# A nanobody against a PadR family regulator

Our starting design is a 120-residue nanobody, modelled against a mostly helical face of a PadR family transcriptional regulator from Gemmatimonadota. All three CDR loops touch the target, with help from the framework. Every structure and binding effect here is computed rather than measured.

The target: MKKRLAGFEELVLLATGSLGEEAYGVTVQQRLEAETGSAVALGAVYAVLDRLERKGYVRSAWGEATPRRGGRRKRMFRVTAPGVTALRAMGRIRSRLALLHRDQT

The starting nanobody: QVQLQESGGGLVQPGGSLRLSCAASGLTSDYNSWSWYRQAPGKERELVATTSALGGGTQYADSVKGRFTISRDNAKNTVSLQMNSLKPEDTAVYYCNLGALGDESFQTYWGQGTQVTVSS

Structure prediction before any mutation:
């Protein structure tokens, strides 16, 4: 594999992809807080999403303004096919490690 | 083919309770995130509550914390939303949402929506 995901990047990809059309900063943050059980700074979410986009694992686009006049556009995210491939590779490794751990205990 | 079926909406007085349920058929993914969204007329759809994909953690919108509880039953592939102390501002169409990691893509699924109306 040419690139590996950091652990937090894996969680961000999972959160972003599972949100589908609803993936933007706040919703990704909320999903990550459910995953980790801890507060996650929105700035950290954007920093990781930007890094994932530079790696080609995520793409972003600005959504339409809300029907209410003057509403702010949301930066929407989606996971790319390379991003899914990277996430699947890490999932197989994690599942293998979990089986080995269960056998030792 | 994954399909979602919602139930439990209706008309209730302020202060009352409702329990929404959503069942998935055809689900085979290892990584599944459940959420409830709602959309009131003229407003953007908003996330109400979500589960973690990897464990039993949950997160809620600030407007419902302490009043709503999301729970999932992985054996039955269902998610529920217990809604207590309902207020008129909770009036909306509620949608269950399932995000699943497929082999080569994420797949997201939406229920048809169930109306919740809080009014006297």
């Amino acid at each position: 594999m040419k690139k590996r995901l950091a652990g937090f990047e894996e969680l961000v990809l999972l959160a972003t992809g599972s949100l589908g059309e609803e993936a933007y900063g706040v919703t990704v943050q909320q999903r990550l807080e459910a995953e980790t059980g801890s507060a996650v700074a929105l700035g950290a979410v954007y920093a990781v999403l930007d890094r994932l986009e530079r790696k080609g694992y995520v793409r972003s686009a600005w959504g339409e303004a809300t029907p209410r006049r003057g509403g702010r556009r949301k930066r929407m995210f989606r996971v790319t096919a390379p991003g899914v491939t990277a996430l699947r590779a890490m999932g197989r490794i994690r599942s293998r490690l979990a089986l080995l751990h269960r056998d030792q205990t | 083919q994954v399909q979602l079926q919602e139930s439990g909406g209706g008309l209730v007085q302020p202060g009352g309770s409702l329990r929404l349920s959503c069942a998935a058929s055809g689900l085979t993914s290892d990584y599944n995130s459940w959420s409830w969204y709602r959309q009131a007329p003229g407003k953007e759809r908003e996330l109400v509550a979500t589960t973690s994909a990897l464990g039993g953690g949950t997160q809620y919108a600030d407007s419902v914390k302490g009043r709503f509880t999301i729970s999932r039953d992985n054996a039955k592939n269902t998610v529920s939303l217990q809604m207590n102390s309902l207020k008129p501002e909770d009036t909306a169409v509620y949608y269950c949402n399932l995000g699943a990691l497929g082999d080569e893509s994420f797949q997201t699924y939406w229920g048809q929506g169930t109306q919740v109306t809080v009014s006297s």

Numbering runs sequentially along each chain, with no antibody scheme, and residues are the nanobody's unless marked as the target's.

Two patches stand out. On the polar side, Ser33, Ser35 and Thr50 hydrogen-bond to target Arg31, while the CDR2 backbone bonds to target Glu35. On the greasier side, CDR3 sets Phe106 among target Leu14, Val79, Val84 and Leu87, and Asp103 forms a salt bridge with target Arg88. This design is our current lead as we begin.

## Trial 1: Tyr31 to Met, Ser52 to Gln, Leu54 to Lys

Predicted binding is much weaker. In the current lead, Tyr31 and Leu54 cover target Leu14, and Ser52 lies against target Ala34 and Glu35. The variant cannot be placed reliably. Lysine may be a poor partner for a leucine, but we cannot separate the three edits.

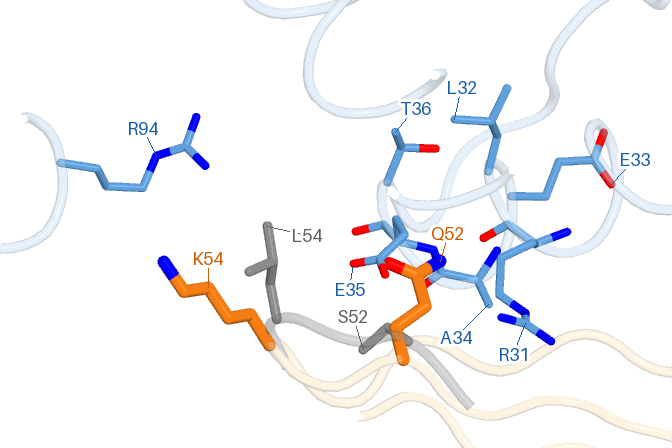
Ser52 to Gln and Leu54 to Lys near target Ala34 and Glu35, with old side chains gray, new ones orange and target residues blue. Dashes in these pictures mark polar contacts in a single prediction; some don't hold up in repeat predictions, and the text doesn't count them.

## Trial 2: Asp103 to Trp

This edit is predicted to destabilize the complex severely. Asp103 pairs with target Arg88, and with tryptophan no convincing pose emerges. The lost charge, the added bulk or both could be responsible.

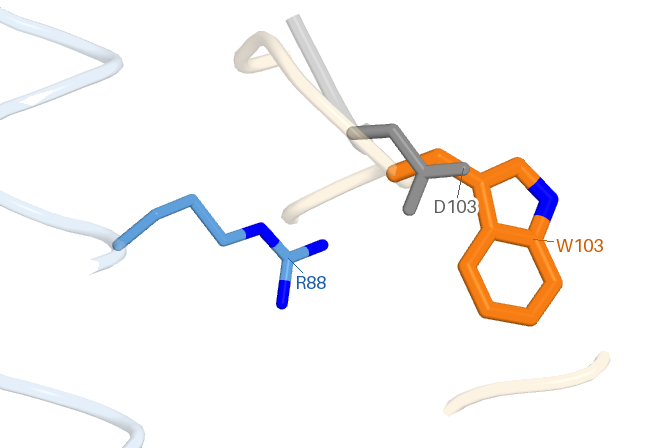
Asp103 to Trp beside target Arg88.

## Trial 3: Thr50 to Gln, Gln59 to His, Gly102 to Gln, Glu104 to Phe

The variant is predicted to bind far more weakly. Thr50, Gln59 and the Gly102 backbone normally hydrogen-bond to target Arg31, Glu33 and Arg88 respectively, while Glu104 grazes target Val84. With no dependable new pose, we can only suspect that those bonds are disturbed.

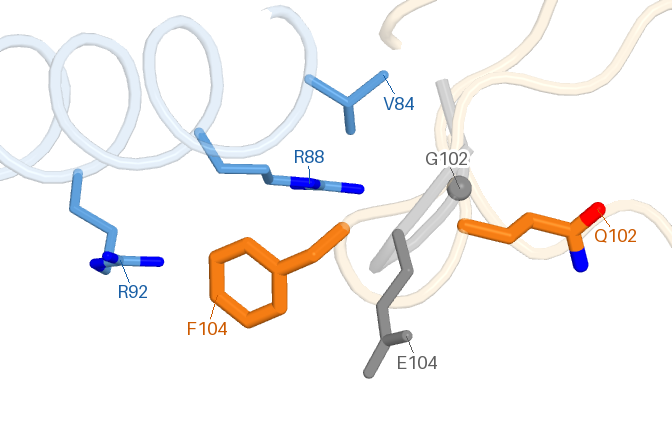
Glu104 to Phe and Gly102 to Gln near target Val84 and Arg88.

## Trial 4: Ser52 to Val, Ala53 to Ile, Gly99 to Asn, Glu104 to Thr

Predicted binding is stronger, and all four edits enter the current lead. Val52 still rests on target Ala34 and Glu35. Ile53 keeps the backbone bond to target Glu35 and adds packing against target Leu14 and Ser18. Asn99 hydrogen-bonds to the backbone of that serine, which glycine hardly reached, and Thr104 stays peripheral.

The pose shifts: Gln59 gains a bond to target Arg31 as Ser35 loses one, and Glu44 loses its salt bridge to target Lys74. Filling the space around target Ser18 plausibly helps, though no edit is isolated.

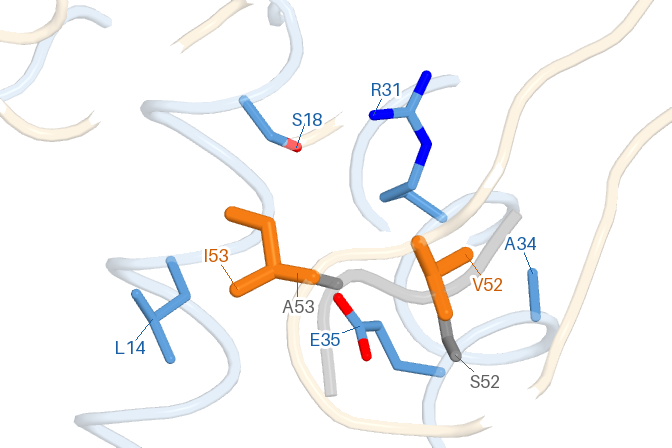
Ser52 to Val and Ala53 to Ile with target Leu14, Ser18, Ala34 and Glu35.

## Trial 5: Val52 to Tyr, Leu101 to Met, Asp103 to Trp

Together these are predicted to destabilize the complex greatly. They replace valine's packing on target Ala34, leucine's on target Val84, Leu87 and Arg88, and the salt bridge to that arginine. The new placement is uncertain, and Trp103, already costly alone, may be explanation enough.

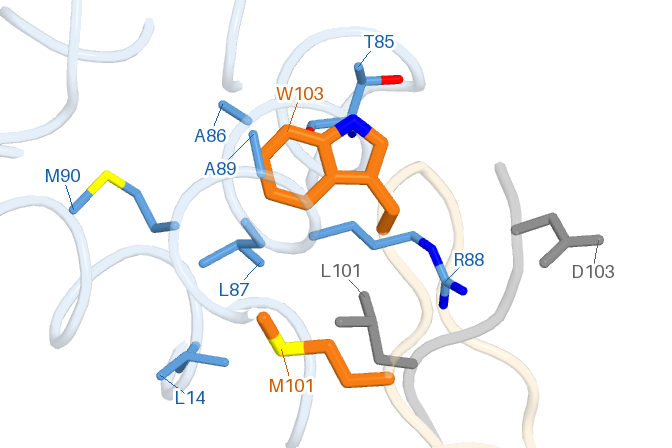
Leu101 to Met and Asp103 to Trp near target Leu87 and Arg88.

## Trial 6: Ile53 to Leu, Thr104 to Gly, Phe106 to Met

Here predicted binding is far weaker. In a shifted pose, Leu53 meets target Gly17 instead of Leu14, Ser18 and Glu35. Met106 keeps target Val79 and Val84 but loses the ring's other partners. Gly104 and Met106 make new backbone hydrogen bonds, which apparently do not repay the losses.

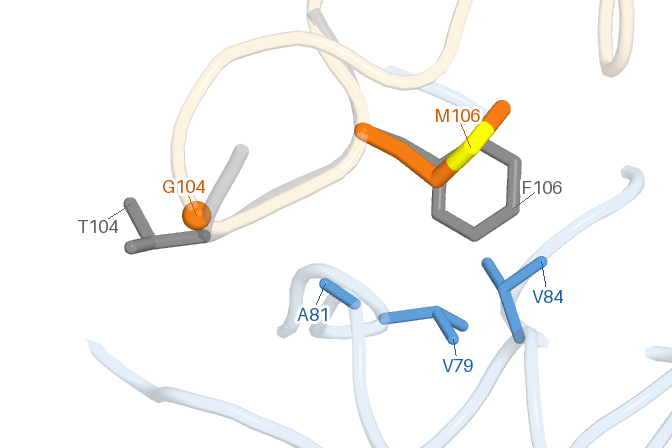
Phe106 to Met and Thr104 to Gly with target Val79, Ala81 and Val84.

## Trial 7: Gln107 to Glu

Predicted binding is essentially unchanged, and the current lead keeps glutamine. Neither side chain makes lasting contact with the target, which probably explains why this CDR3 position tolerates a charge.

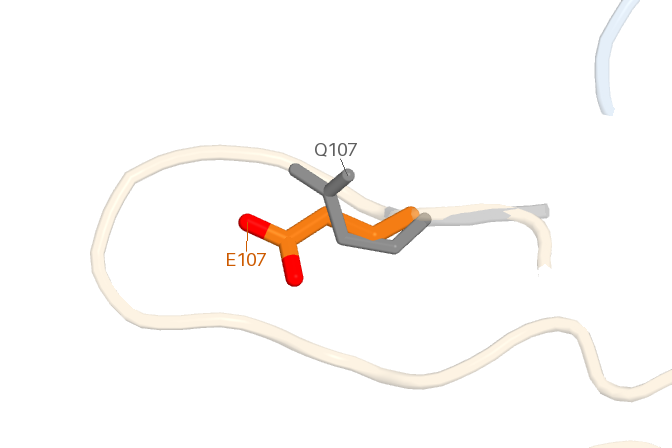
Gln107 to Glu, with no target residue near enough to draw.

## Trial 8: Val52 to Gly

The edit is predicted to stabilize the complex, so it joins the current lead. Valine's packing on target Ala34 and Glu35 goes, but its CDR2 neighbours step in. Leu54 now leans on target Glu35, and the Gly56 and Gly57 backbones bond to target Glu35 and Ala34 respectively. Glycine may let the loop settle differently, although some contacts elsewhere, including Tyr31 on target Leu14, disappear.

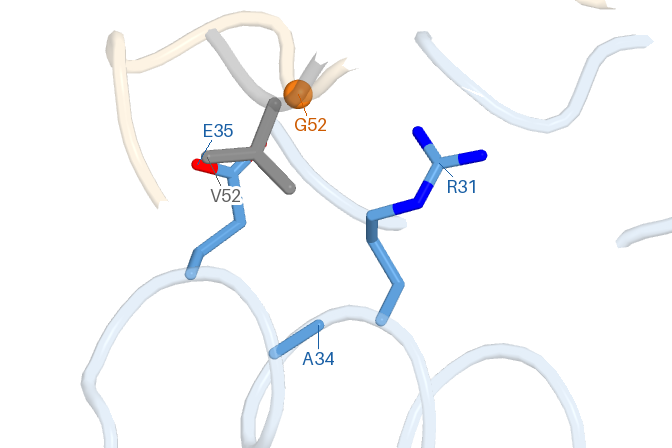
Val52 to Gly beside target Arg31, Ala34 and Glu35.

## Trial 9: Gly52 to Lys, Leu54 to Arg, Gln59 to Ile, Asn99 to Tyr

This combination is predicted to bind much more weakly. No trustworthy pose remains, even though positive charges near target Glu35 look attractive. Isoleucine cannot reproduce glutamine's hydrogen bond to target Arg31, and tyrosine may crowd target Ser18.

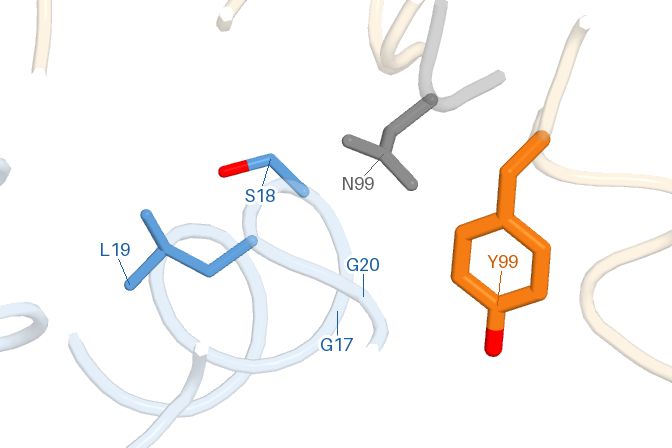
Asn99 to Tyr near target Gly17, Ser18 and Gly20.

## Trial 10: Ile53 to Thr, Gln59 to Tyr, Phe106 to Glu, Thr108 to Tyr

The predicted complex is heavily destabilized. We have no secure structure to inspect, but one suspect is a charge where Phe106 covered the target's hydrophobic patch. The contacts of Ile53 with target Ser18 and Gln59 with target Arg31 are also at stake.

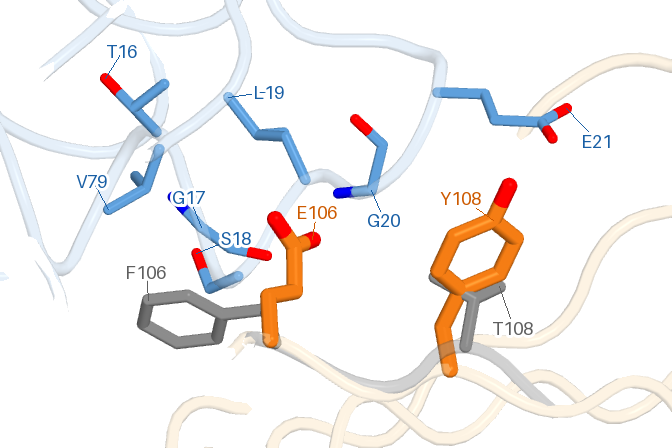
Phe106 to Glu and Thr108 to Tyr near target Gly17, Gly20 and Val79.

## Trial 11: Leu101 to Gln

One edit makes predicted binding much weaker. Leucine sits against target Val84, whereas glutamine only brushes it and target Leu14, Leu87 and Arg88. CDR2 also loses hydrogen bonds to target Arg31 and Glu35. The likely lesson is that an amide is a poor substitute for hydrocarbon on this largely nonpolar surface.

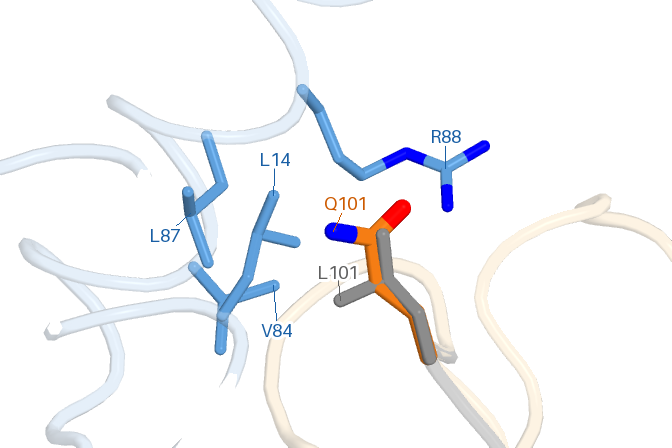
Leu101 to Gln among target Leu14, Val84, Leu87 and Arg88.

## Trial 12: Gly52 to Ser, Asn99 to Leu, Thr104 to Pro

We see far weaker predicted binding, with no settled pose. Leucine lacks the amide that Asn99 offers target Ser18, and proline may constrain CDR3 even from its marginal position. Serine could also disturb CDR2, so the cause stays open.

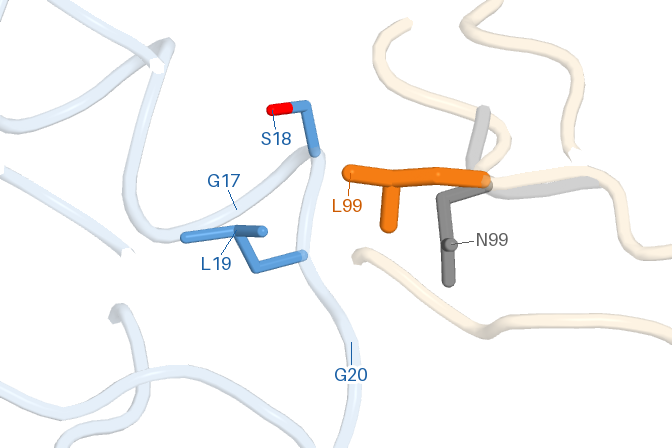
Asn99 to Leu near target Ser18 and Leu19.

## Trial 13: Gly55 to Ile, Asn99 to Gly, Ser105 to Arg

These edits are predicted to destabilize the complex sharply, leaving its geometry unresolved. Gly99 removes the side chain that engages target Ser18. Gly55 and Ser105 only skim target Glu35 and Val84 respectively, yet may have little room to grow.

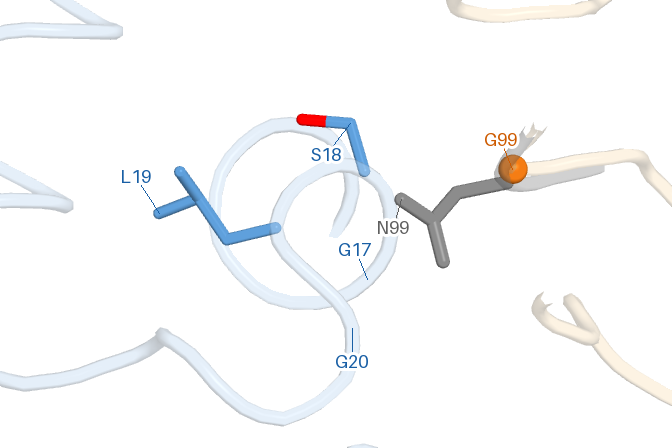
Asn99 to Gly near target Gly17 and Ser18.

## Trial 14: Leu54 to Ile, Gly55 to Tyr, Gln59 to Arg, Phe106 to Gly

The nanobody is predicted to bind far more weakly and finds no clear placement. Glycine removes the ring spanning target Leu14, Val79, Val84 and Leu87, while Arg59 puts a like charge beside target Arg31. Either could contribute, as could the other CDR2 edits.

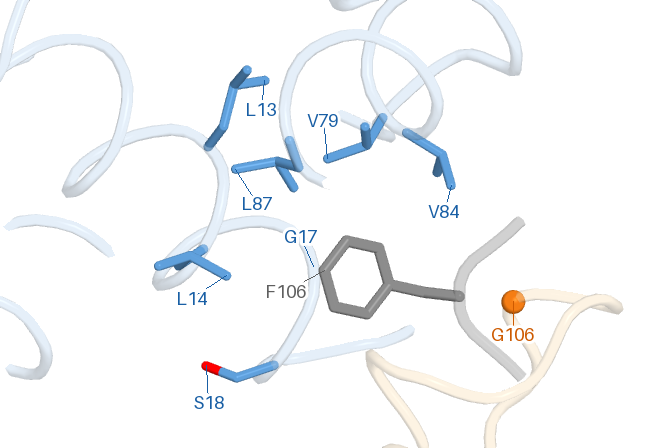
Phe106 to Gly among target Leu14, Val79, Val84 and Leu87.

## Trial 15: Thr50 to Asp, Gly57 to Asp, Thr108 to Tyr

Predicted binding comes out much weaker. Yet Asp50 turns a hydrogen bond with target Arg31 into a salt bridge, and Tyr108 gains a bond to the backbone of target Gly17. Against that, Gln59 loses its bond to the arginine, and position 57 trades a backbone bond with target Ala34 for packing. The contacts do not explain so large a drop.

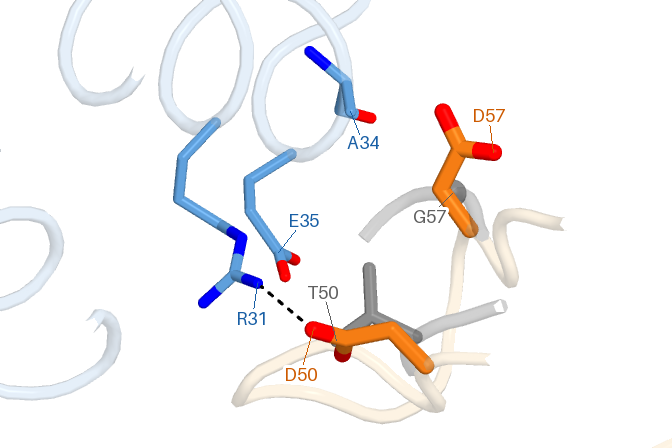
Gly57 to Asp and Thr50 to Asp with target Arg31 and Ala34.

## Trial 16: Gly52 to Val, Ile53 to Leu, Leu101 to Phe, Thr108 to Asn

A large destabilization is predicted, and no pose is credible. Positions 53 and 101 stay hydrophobic, but their new shapes may fit poorly against target Ser18 and Val84. With four edits, that remains a guess.

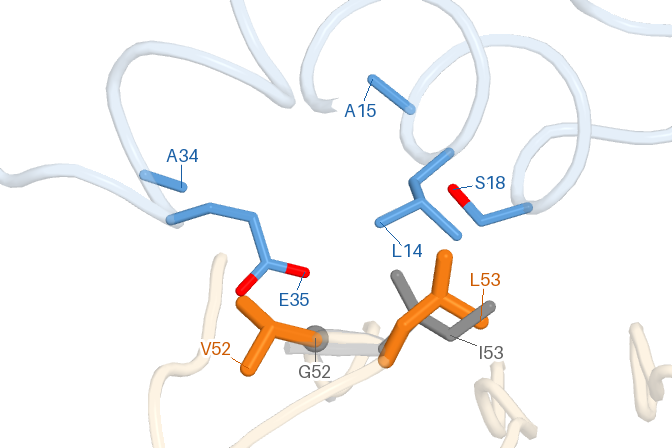
Ile53 to Leu and Gly52 to Val near target Leu14, Ser18 and Glu35.

## Trial 17: Ile53 to Tyr, Gly55 to Leu, Asn99 to Asp

This variant is predicted to bind much more weakly. Its contacts cannot be read with confidence. Tyrosine and leucine add bulk where CDR2 approaches target Glu35, and aspartate cannot donate a hydrogen bond to the backbone of target Ser18, as asparagine probably does.

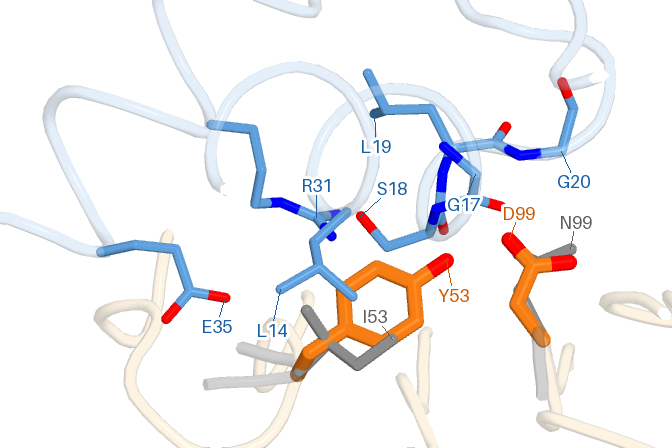
Ile53 to Tyr and Asn99 to Asp near target Leu14, Ser18 and Glu35.

## Trial 18: Thr58 to Leu, Ser105 to Glu, Phe106 to Gln

The prediction is for far weaker binding. Positions 58 and 105 have little contact before or after. Gln106 hydrogen-bonds to target Arg78 and Val79 but gives up most of the ring's packing, and Ile53 and Leu54 lose their backbone bonds to target Glu35. Polar bonds again seem a poor exchange for hydrophobic coverage.

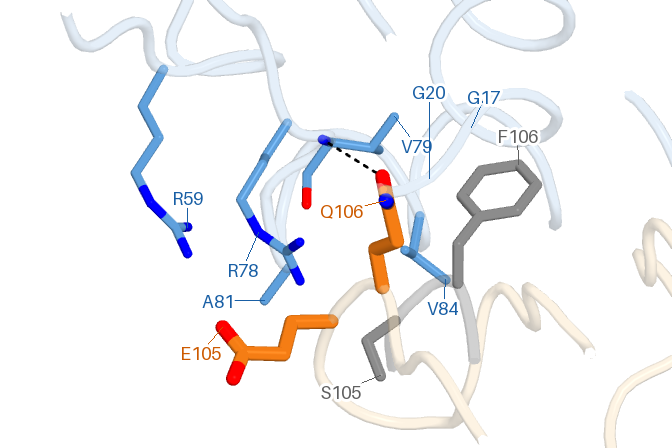
Phe106 to Gln and Ser105 to Glu with target Arg78, Val79 and Val84.

## Trial 19: Asn32 to Tyr, Gly52 to Val, Gly56 to Glu

This design is predicted to bind more tightly and becomes the current lead. Val52 regains its packing on target Ala34 and Glu35, and Thr50 closes against target Arg31, while positions 56 and 57 lose their backbone bonds. Neither Tyr32 nor Glu56 touches the target steadily.

Recall that glycine outperformed valine in trial 8. The preference at position 52 may depend on the surrounding loops, but the contacts do not tell us which edit brings the gain.

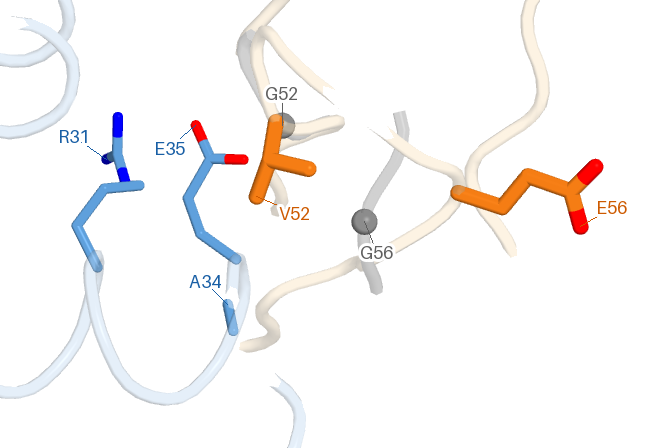
Gly52 to Val and Gly56 to Glu near target Arg31, Ala34 and Glu35.

## The resulting design and what the target wants

The best design overall comes from trial 19: QVQLQESGGGLVQPGGSLRLSCAASGLTSDYYSWSWYRQAPGKERELVATTVILGEGTQYADSVKGRFTISRDNAKNTVSLQMNSLKPEDTAVYYCNLNALGDTSFQTYWGQGTQVTVSS

It carries Asn32 to Tyr, Ser52 to Val, Ala53 to Ile, Gly56 to Glu, Gly99 to Asn and Glu104 to Thr. Its predicted binding is far stronger than the starting design's, with moderate confidence in the modelled interface.

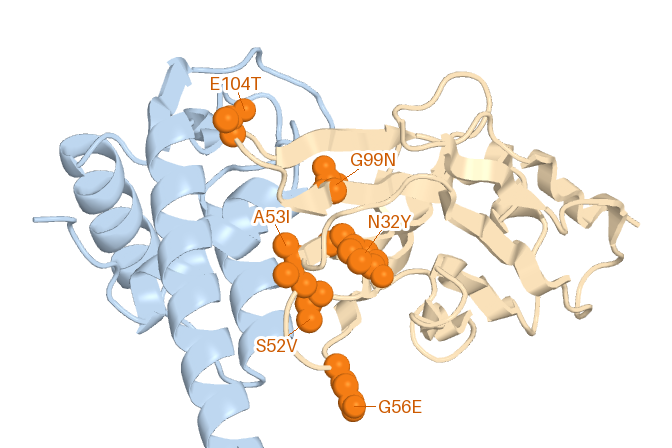
The whole final complex, with the target pale blue, the nanobody pale orange and side chains that differ from the start as orange spheres.

In CDR3, the predictions favor an aromatic Phe106 and an aliphatic Leu101 over the hydrophobic patch around target Val84 and Leu87. They also favor an acidic Asp103 facing target Arg88 and the Asn99 amide at target Ser18. Single edits support the choices at 101 and 103, while the case for 99 and 106 rests on combinations.

In CDR2, they favor neutral hydrogen-bonding partners for target Arg31, namely Thr50 and Gln59. Position 52 does best with a compact valine or glycine, depending on context. Hydrophobic Ile53 and Leu54 cover target Leu14 while their backbones hold target Glu35.

The predictions argue against polar replacements on the hydrophobic patch, against trading Asp103 for neutral bulk and, less directly, against large side chains at 52 and 55. A new hydrogen bond or salt bridge has to be weighed against the contacts it displaces.